Fitting a nanobody to a phosphopantetheinyl transferase domain

How can a binder cover exposed greasy side chains when charged ones lie right beside them? Burying hydrocarbon is favorable, but burying a charge without a partner is costly. This site, on a 4'-phosphopantetheinyl transferase domain-containing protein from Eubacteriales, presents both kinds of surface to a 121-residue nanobody. Every structure and binding effect described here is predicted by computation, and none is measured.

Target sequence: MTGIDVADVNRIERLLKYNPTFLDSLFCAEEKEYLALRGNNPETIAEFLSLKEAALKALDAREKSDGYSLVEVRVLPNGRHGLVLKGEFRDKKVSASIFHTENNAVAVAETAEN

Starting nanobody: QVQLQESGGGLVQAGGSLRLSCAASRSLFRGTVLNWYRQPPGMQRELVATIFPRDITNYADSVKGRFTISRDRARNTVYLQMNSLKPEDTGVYYCNAENLFRRGDDEYDYWGQGTQVTVSS

Numbering runs sequentially along each chain and follows no antibody scheme. Each trial makes replacements in the parent, the best nanobody so far.

Is the R102Q version a better binder than the parent? No, they are predicted to be on par. In CDR3, Arg102 packs against the target's Val6, makes a backbone hydrogen bond to it, and forms a salt bridge with target Asp8. Glutamine keeps only the backbone bond, which suggests that the charge is dispensable. The parent stays.

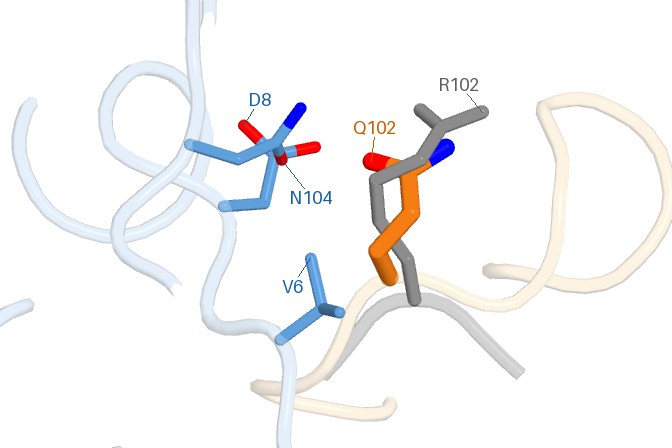
R102Q, with the old side chain gray, the new one orange, and target Val6, Asp8 and Asn104 blue. The close-ups each come from a single predicted structure, whose polar contacts are dashed; the text counts only contacts that most of the models share.

In which direction do R30M, P53G and L100W together push binding? Downward, by prediction. In the parent, CDR1's Arg30 pairs with target Glu53 and hydrogen-bonds to a target loop, while CDR2's Pro53 and CDR3's Leu100 both touch target Leu26. The variant cannot be placed reliably on the target, so no single replacement can be blamed. All are dropped.

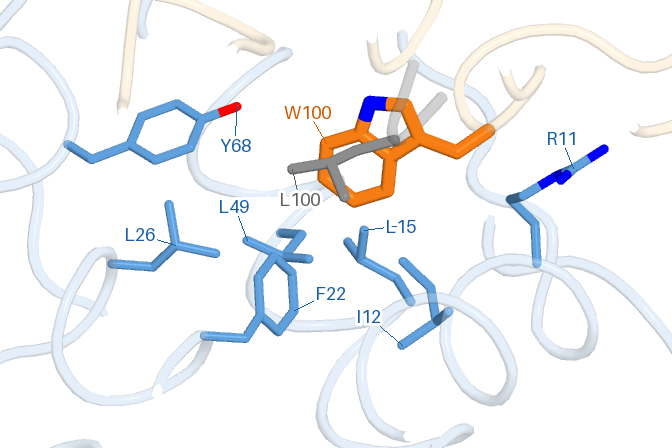
L100W with target Arg11, Leu15, Phe22, Leu26 and Leu49.

How does F52L fare against the parent? It is predicted to fare better. In CDR2, leucine covers the target's Asn19, Phe22 and Ser25 just as phenylalanine does, and nearby binder residues Ile56 and Asn58 now reach target Thr21. Although some contacts fade elsewhere, the smaller hydrophobe may let this loop settle closer. F52L is carried forward.

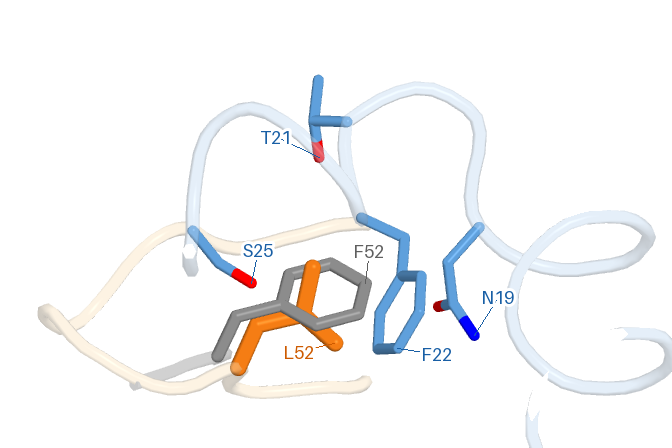
F52L with target Asn19, Thr21, Phe22 and Ser25.

Consider R102K. Does it raise, lower or preserve binding? It preserves predicted binding. In this parent Arg102 only grazes target Val6, and lysine finds no lasting partner, so there seems little to lose. Arginine stays.

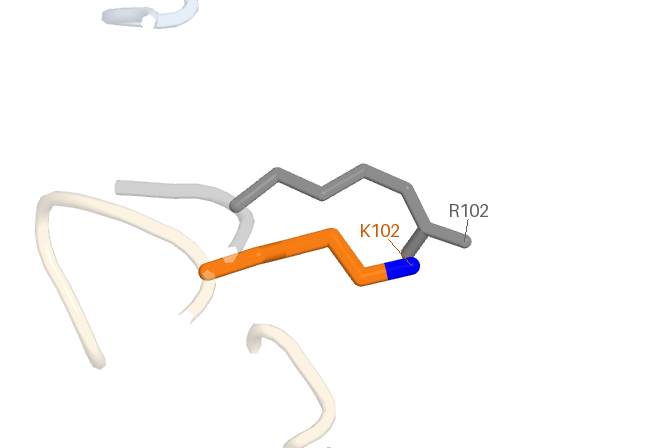
R102K, with no target residue near enough to be drawn.

Would you expect I56L to help the nanobody engage the target? Yes, it is predicted to help. Both side chains at this CDR2 position lie against the target's Thr21, Asp24 and Ser25, so the contacts do not explain the gain. Leucine branches farther from the backbone and may simply fit more comfortably. I56L joins the parent.

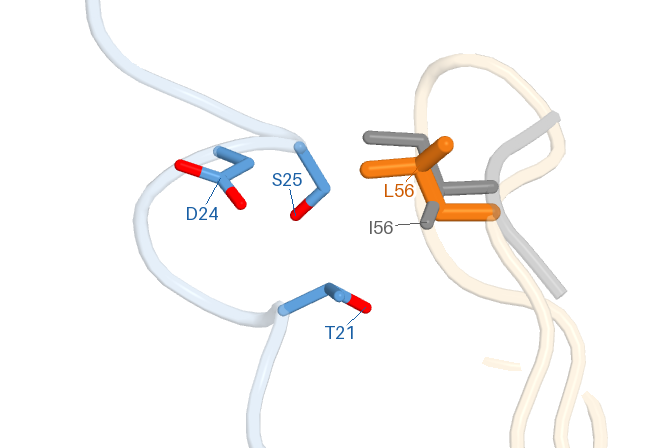
I56L with target Thr21, Asp24 and Ser25.

With G31I and L52P, does the binder become less sticky? Yes, it is predicted to be far less sticky, with no dependable bound arrangement. The parent's Gly31, in CDR1, brushes target Tyr68, and its Leu52 rests on target Phe22. Isoleucine could crowd CDR1 and proline could distort CDR2, but their effects cannot be separated. Neither is kept.

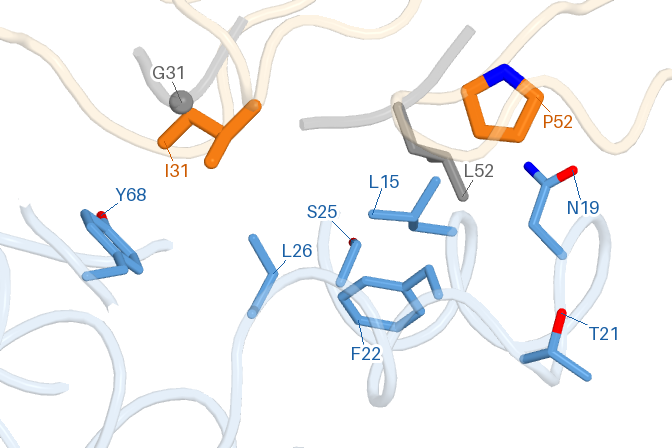
G31I and L52P with target Asn19, Phe22, Ser25 and Tyr68.

Is R102K a better binder now that the parent carries Leu56? No, the prediction puts them level. Arginine and lysine each make only glancing contact with target Val6, so one loosely engaged cation replaces another. The parent is unchanged.

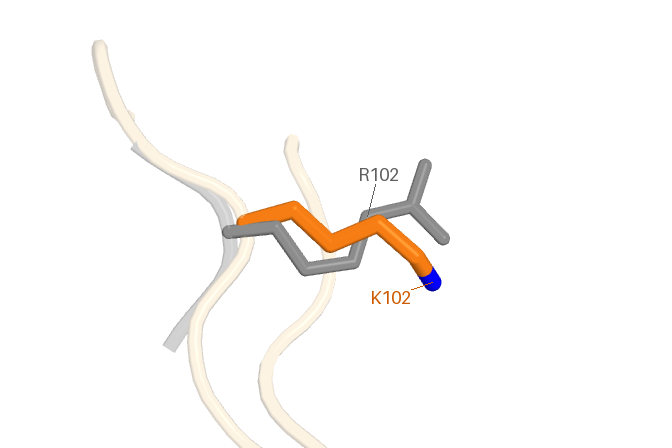
R102K, with no target residue within drawing range.

Which way does R103K push binding? Nowhere; predicted binding stays put. CDR3's Arg103 forms salt bridges with target Asp5 and Glu53 but also sits near the positive target Lys57. Lysine holds no steady contact, and perhaps the lost attraction and the relieved repulsion cancel. Arg103 remains.

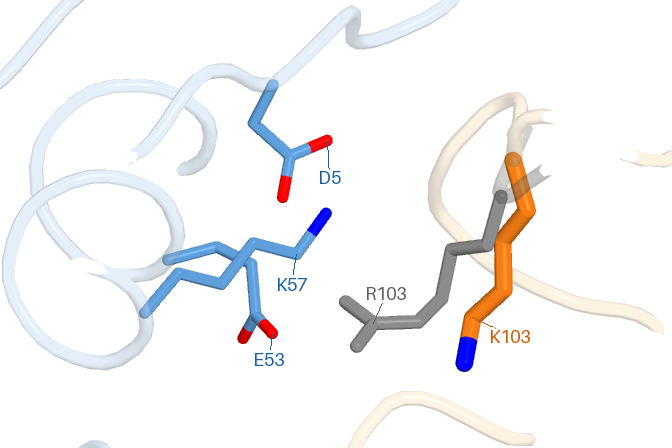
R103K with target Asp5, Glu53 and Lys57.

How does L52T compare with the parent? It fares far worse in the prediction, and no trustworthy complex emerges. Threonine is shorter and more polar than leucine, and probably cannot cover the target's Asn19, Phe22 and Ser25 as leucine or phenylalanine can. Leu52 stays.

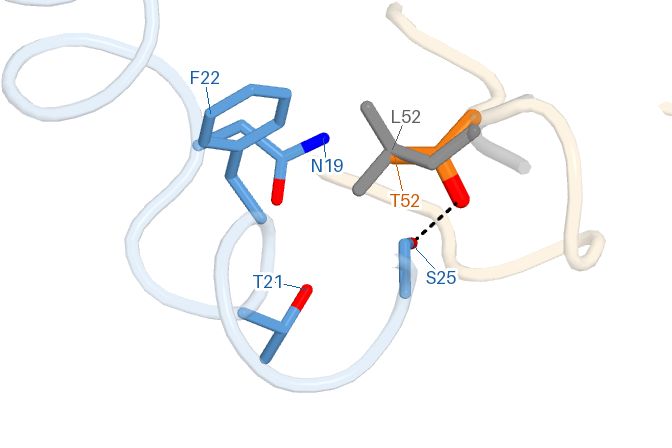
L52T with target Asn19, Thr21, Phe22 and Ser25.

Does L100W on its own raise, lower or preserve binding? It is predicted to preserve it. Leu100 touches the target's Phe22 and Leu26. Tryptophan keeps these, spreads to target residues including Ile12, Leu15, Leu49 and Tyr68, and adds a backbone bond with target Asp8. The hollow evidently has room, but wider contact brings no clear benefit, and leucine is retained.

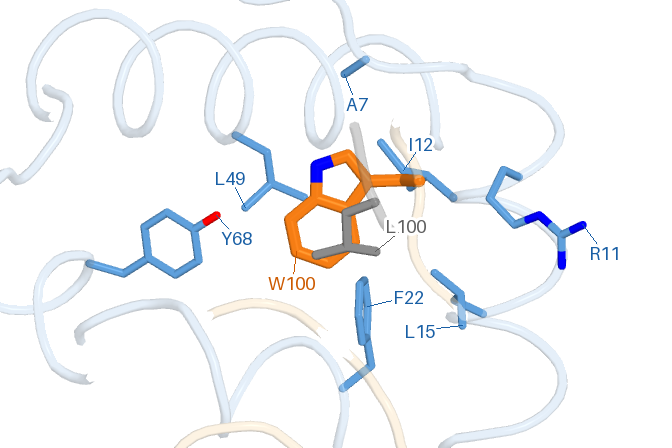
L100W with target Ile12, Leu15, Phe22, Leu49 and Tyr68.

Should R102K with Y108Q help engagement? Yes, the pair is predicted to help. Where Arg102 only skims target Val6, Lys102 makes a backbone bond to it, packs against target Asp8 and hydrogen-bonds to target Asn104. Also in CDR3, Tyr108 leans on target Asp8 and Arg11, whereas Gln108 hydrogen-bonds to Asp8 and still touches Arg11. R102K alone is neutral in this parent, so the gain likely needs Gln108, by itself or in partnership with lysine. Both are carried forward.

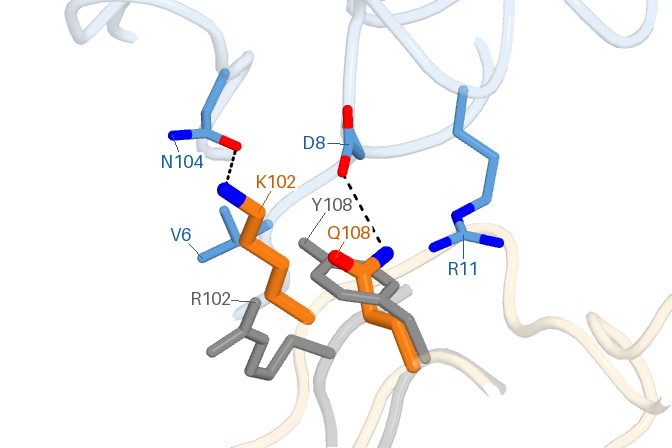
R102K and Y108Q with target Val6, Asp8, Arg11 and Asn104.

Does N99S make the binder less sticky? No, it is predicted to be equally sticky. This CDR3 residue bonds to target Arg11 through its backbone, which serine does as well as asparagine. The parent stands.

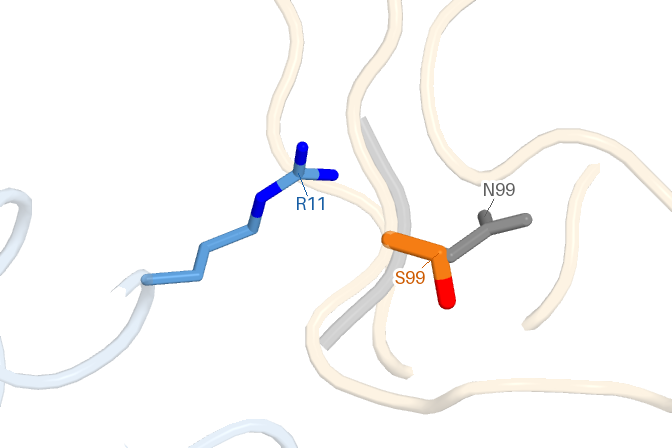
N99S with target Arg11.

Does combining F29G, N99S and D106E give a better binder? Yes, by prediction it does. Gly29 in CDR1 gives up phenylalanine's contact with target Glu53, Ser99 only brushes target Arg11 in place of the backbone bond, and CDR3 position 106 has no lasting contact either way. Elsewhere, the binder's Leu100 reaches target Leu49 and its framework Arg73 regains target Ser65. The loops may be settling differently, but the contacts single out no cause. All three enter the parent.

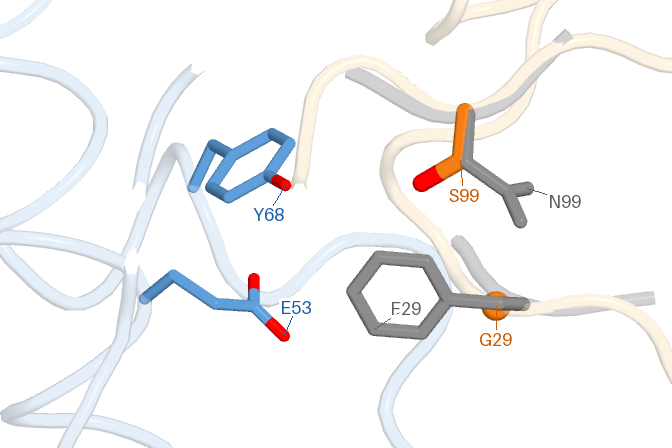
F29G and N99S with target Glu53 and Tyr68.

In which direction does F101I move binding? In neither, according to the prediction. CDR3's Phe101 lies across the target's Asp5, Val6, Ala7, Leu49 and Glu53. Isoleucine lets go of Val6 and Ala7, and some neighboring hydrogen bonds lapse, yet the remaining packing appears to suffice. Phe101 stays.

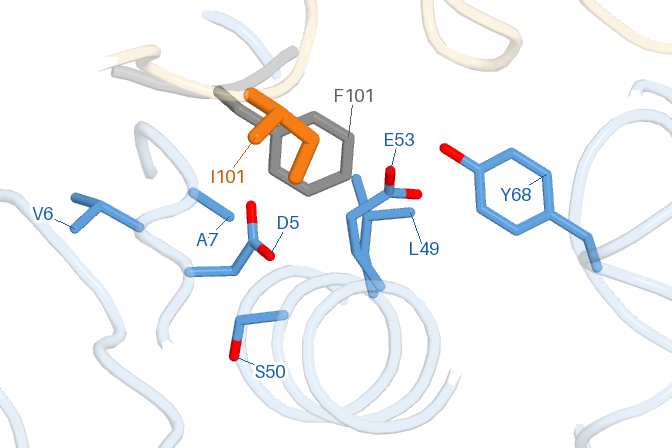
F101I with target Asp5, Val6, Ala7, Leu49 and Glu53.

How does E98Y fare beside the parent? It is predicted to fare worse. Glu98 in CDR3 forms salt bridges with the target's Arg11 and Arg14. Tyrosine packs against Arg11 and bonds to its backbone, but has no charge to offer either arginine, which probably explains the loss. Glutamate is kept.

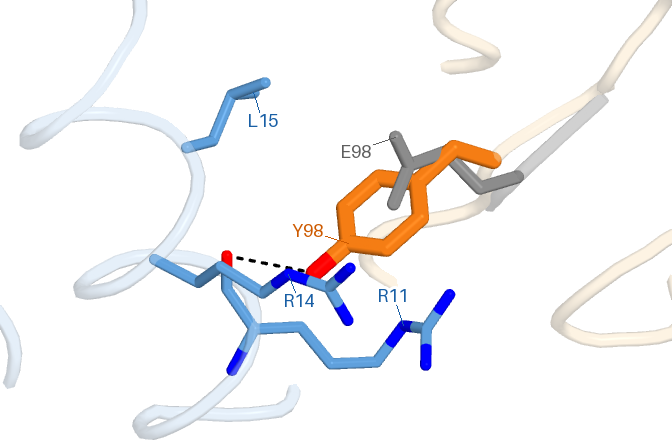
E98Y with target Arg11, Arg14 and Leu15.

Consider R30K. Is binding raised, lowered or preserved? Predicted binding is lowered. Arg30 pairs with target Glu53, packs against target Leu56 and Tyr68, and hydrogen-bonds to the backbone of target Ala61, Arg62 and Lys64. Lysine keeps the salt bridge but loses Leu56, Ala61 and Lys64. Charge alone seems insufficient where arginine's broad guanidinium group can serve several acceptors at once. Arg30 remains.

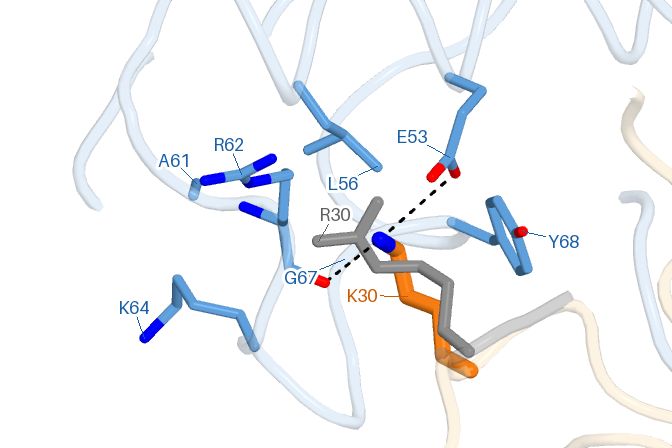
R30K with target Glu53, Leu56, Ala61, Arg62, Lys64 and Tyr68.

Would you expect F101L to help engagement? No, predicted engagement seems unaffected. Leucine keeps phenylalanine's contacts with target Asp5, Ala7, Leu49 and Glu53, and misses Val6. As with isoleucine, a sizeable hydrophobe appears to do the job without a ring. The parent is retained.

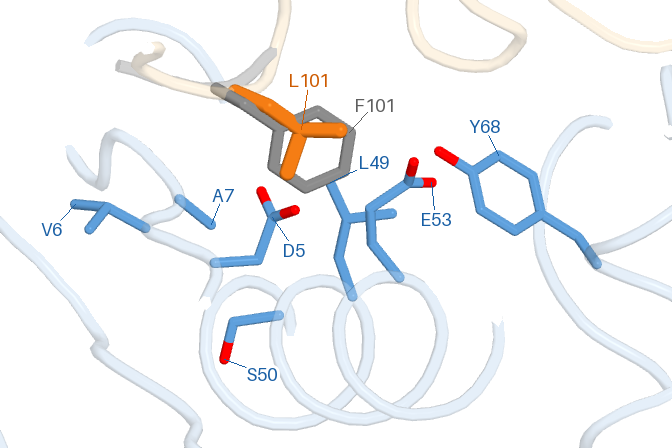
F101L with target Asp5, Val6, Ala7, Leu49 and Glu53.

With E98D and L100M, does the binder become less sticky? Yes, it is predicted to. The shorter Asp98 holds target Arg11 but loses Arg14, and the binder's Asp109 loses its own bridge to Arg11. Met100 keeps leucine's contacts and adds target Ile12 and Leu15. Weaker charge pairing is a plausible cause, in line with E98Y, but neither replacement is tested alone. Both are dropped.

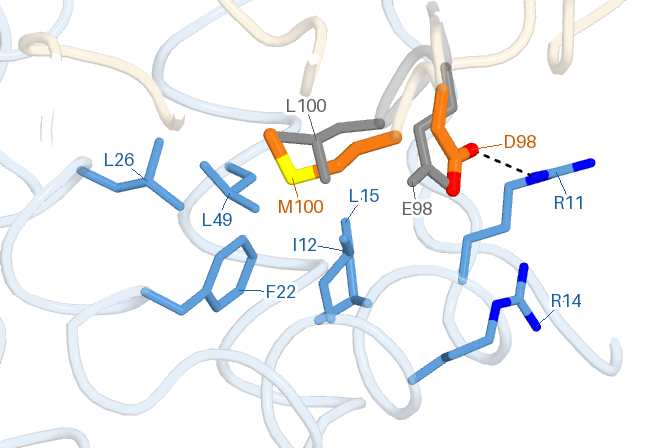
E98D and L100M with target Arg11, Ile12, Arg14, Leu15 and Phe22.

Is R103K a better binder in the present parent? No, they are predicted to be on par. Lysine again gives up both the salt bridges to target Asp5 and Glu53 and the close approach to target Lys57, possibly an even trade. Arg103 stays.

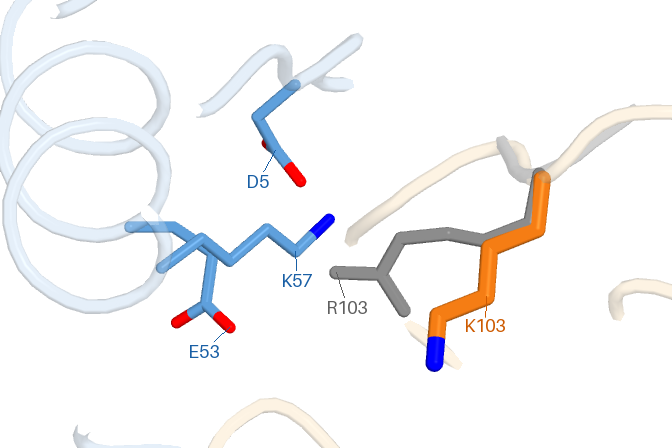
R103K with target Asp5, Glu53 and Lys57.

The best design overall carries F29G, F52L, I56L, N99S, R102K, D106E and Y108Q. It is predicted to bind far better than the starting nanobody, through a confidently modelled interface.

Final nanobody: QVQLQESGGGLVQAGGSLRLSCAASRSLGRGTVLNWYRQPPGMQRELVATILPRDLTNYADSVKGRFTISRDRARNTVYLQMNSLKPEDTGVYYCNAESLFKRGDEEQDYWGQGTQVTVSS

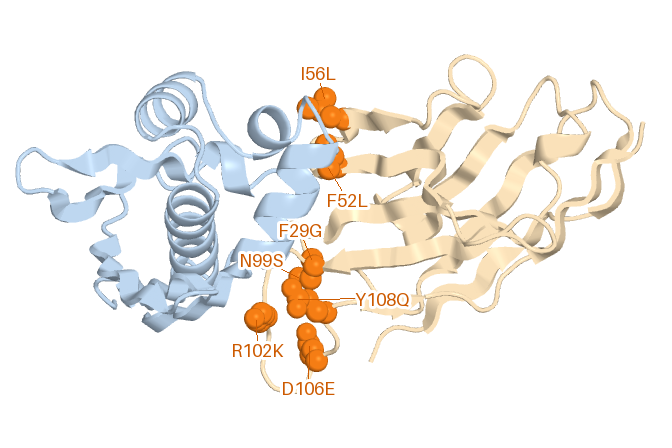
The whole final complex, with the target pale blue, the binder pale orange and side chains that differ from the start as orange spheres.

What, then, does this target want from a binder? The predictions favor arginine at binder position 30, bonding to target Glu53 and the adjoining loop backbone, and glutamate at 98, spanning target Arg11 and Arg14. They favor leucines at binder positions 52 and 56, over the target stretch from Asn19 to Ser25. Binder positions 100 and 101 cover the hydrophobic surface around target Leu26 and Leu49 and accept several large nonpolar side chains, with no gain from extra bulk. Near target Asp8, the binder's Lys102 and Gln108 are favored as a pair, while the salt bridges made by arginine at 102 or 103 appear optional.

The predictions argue against a small polar residue at binder position 52, lysine at 30, and trading the charge at 98 for an aromatic ring. Proline at 52 and aspartate at 98 are also suspect, though each is seen only alongside another replacement.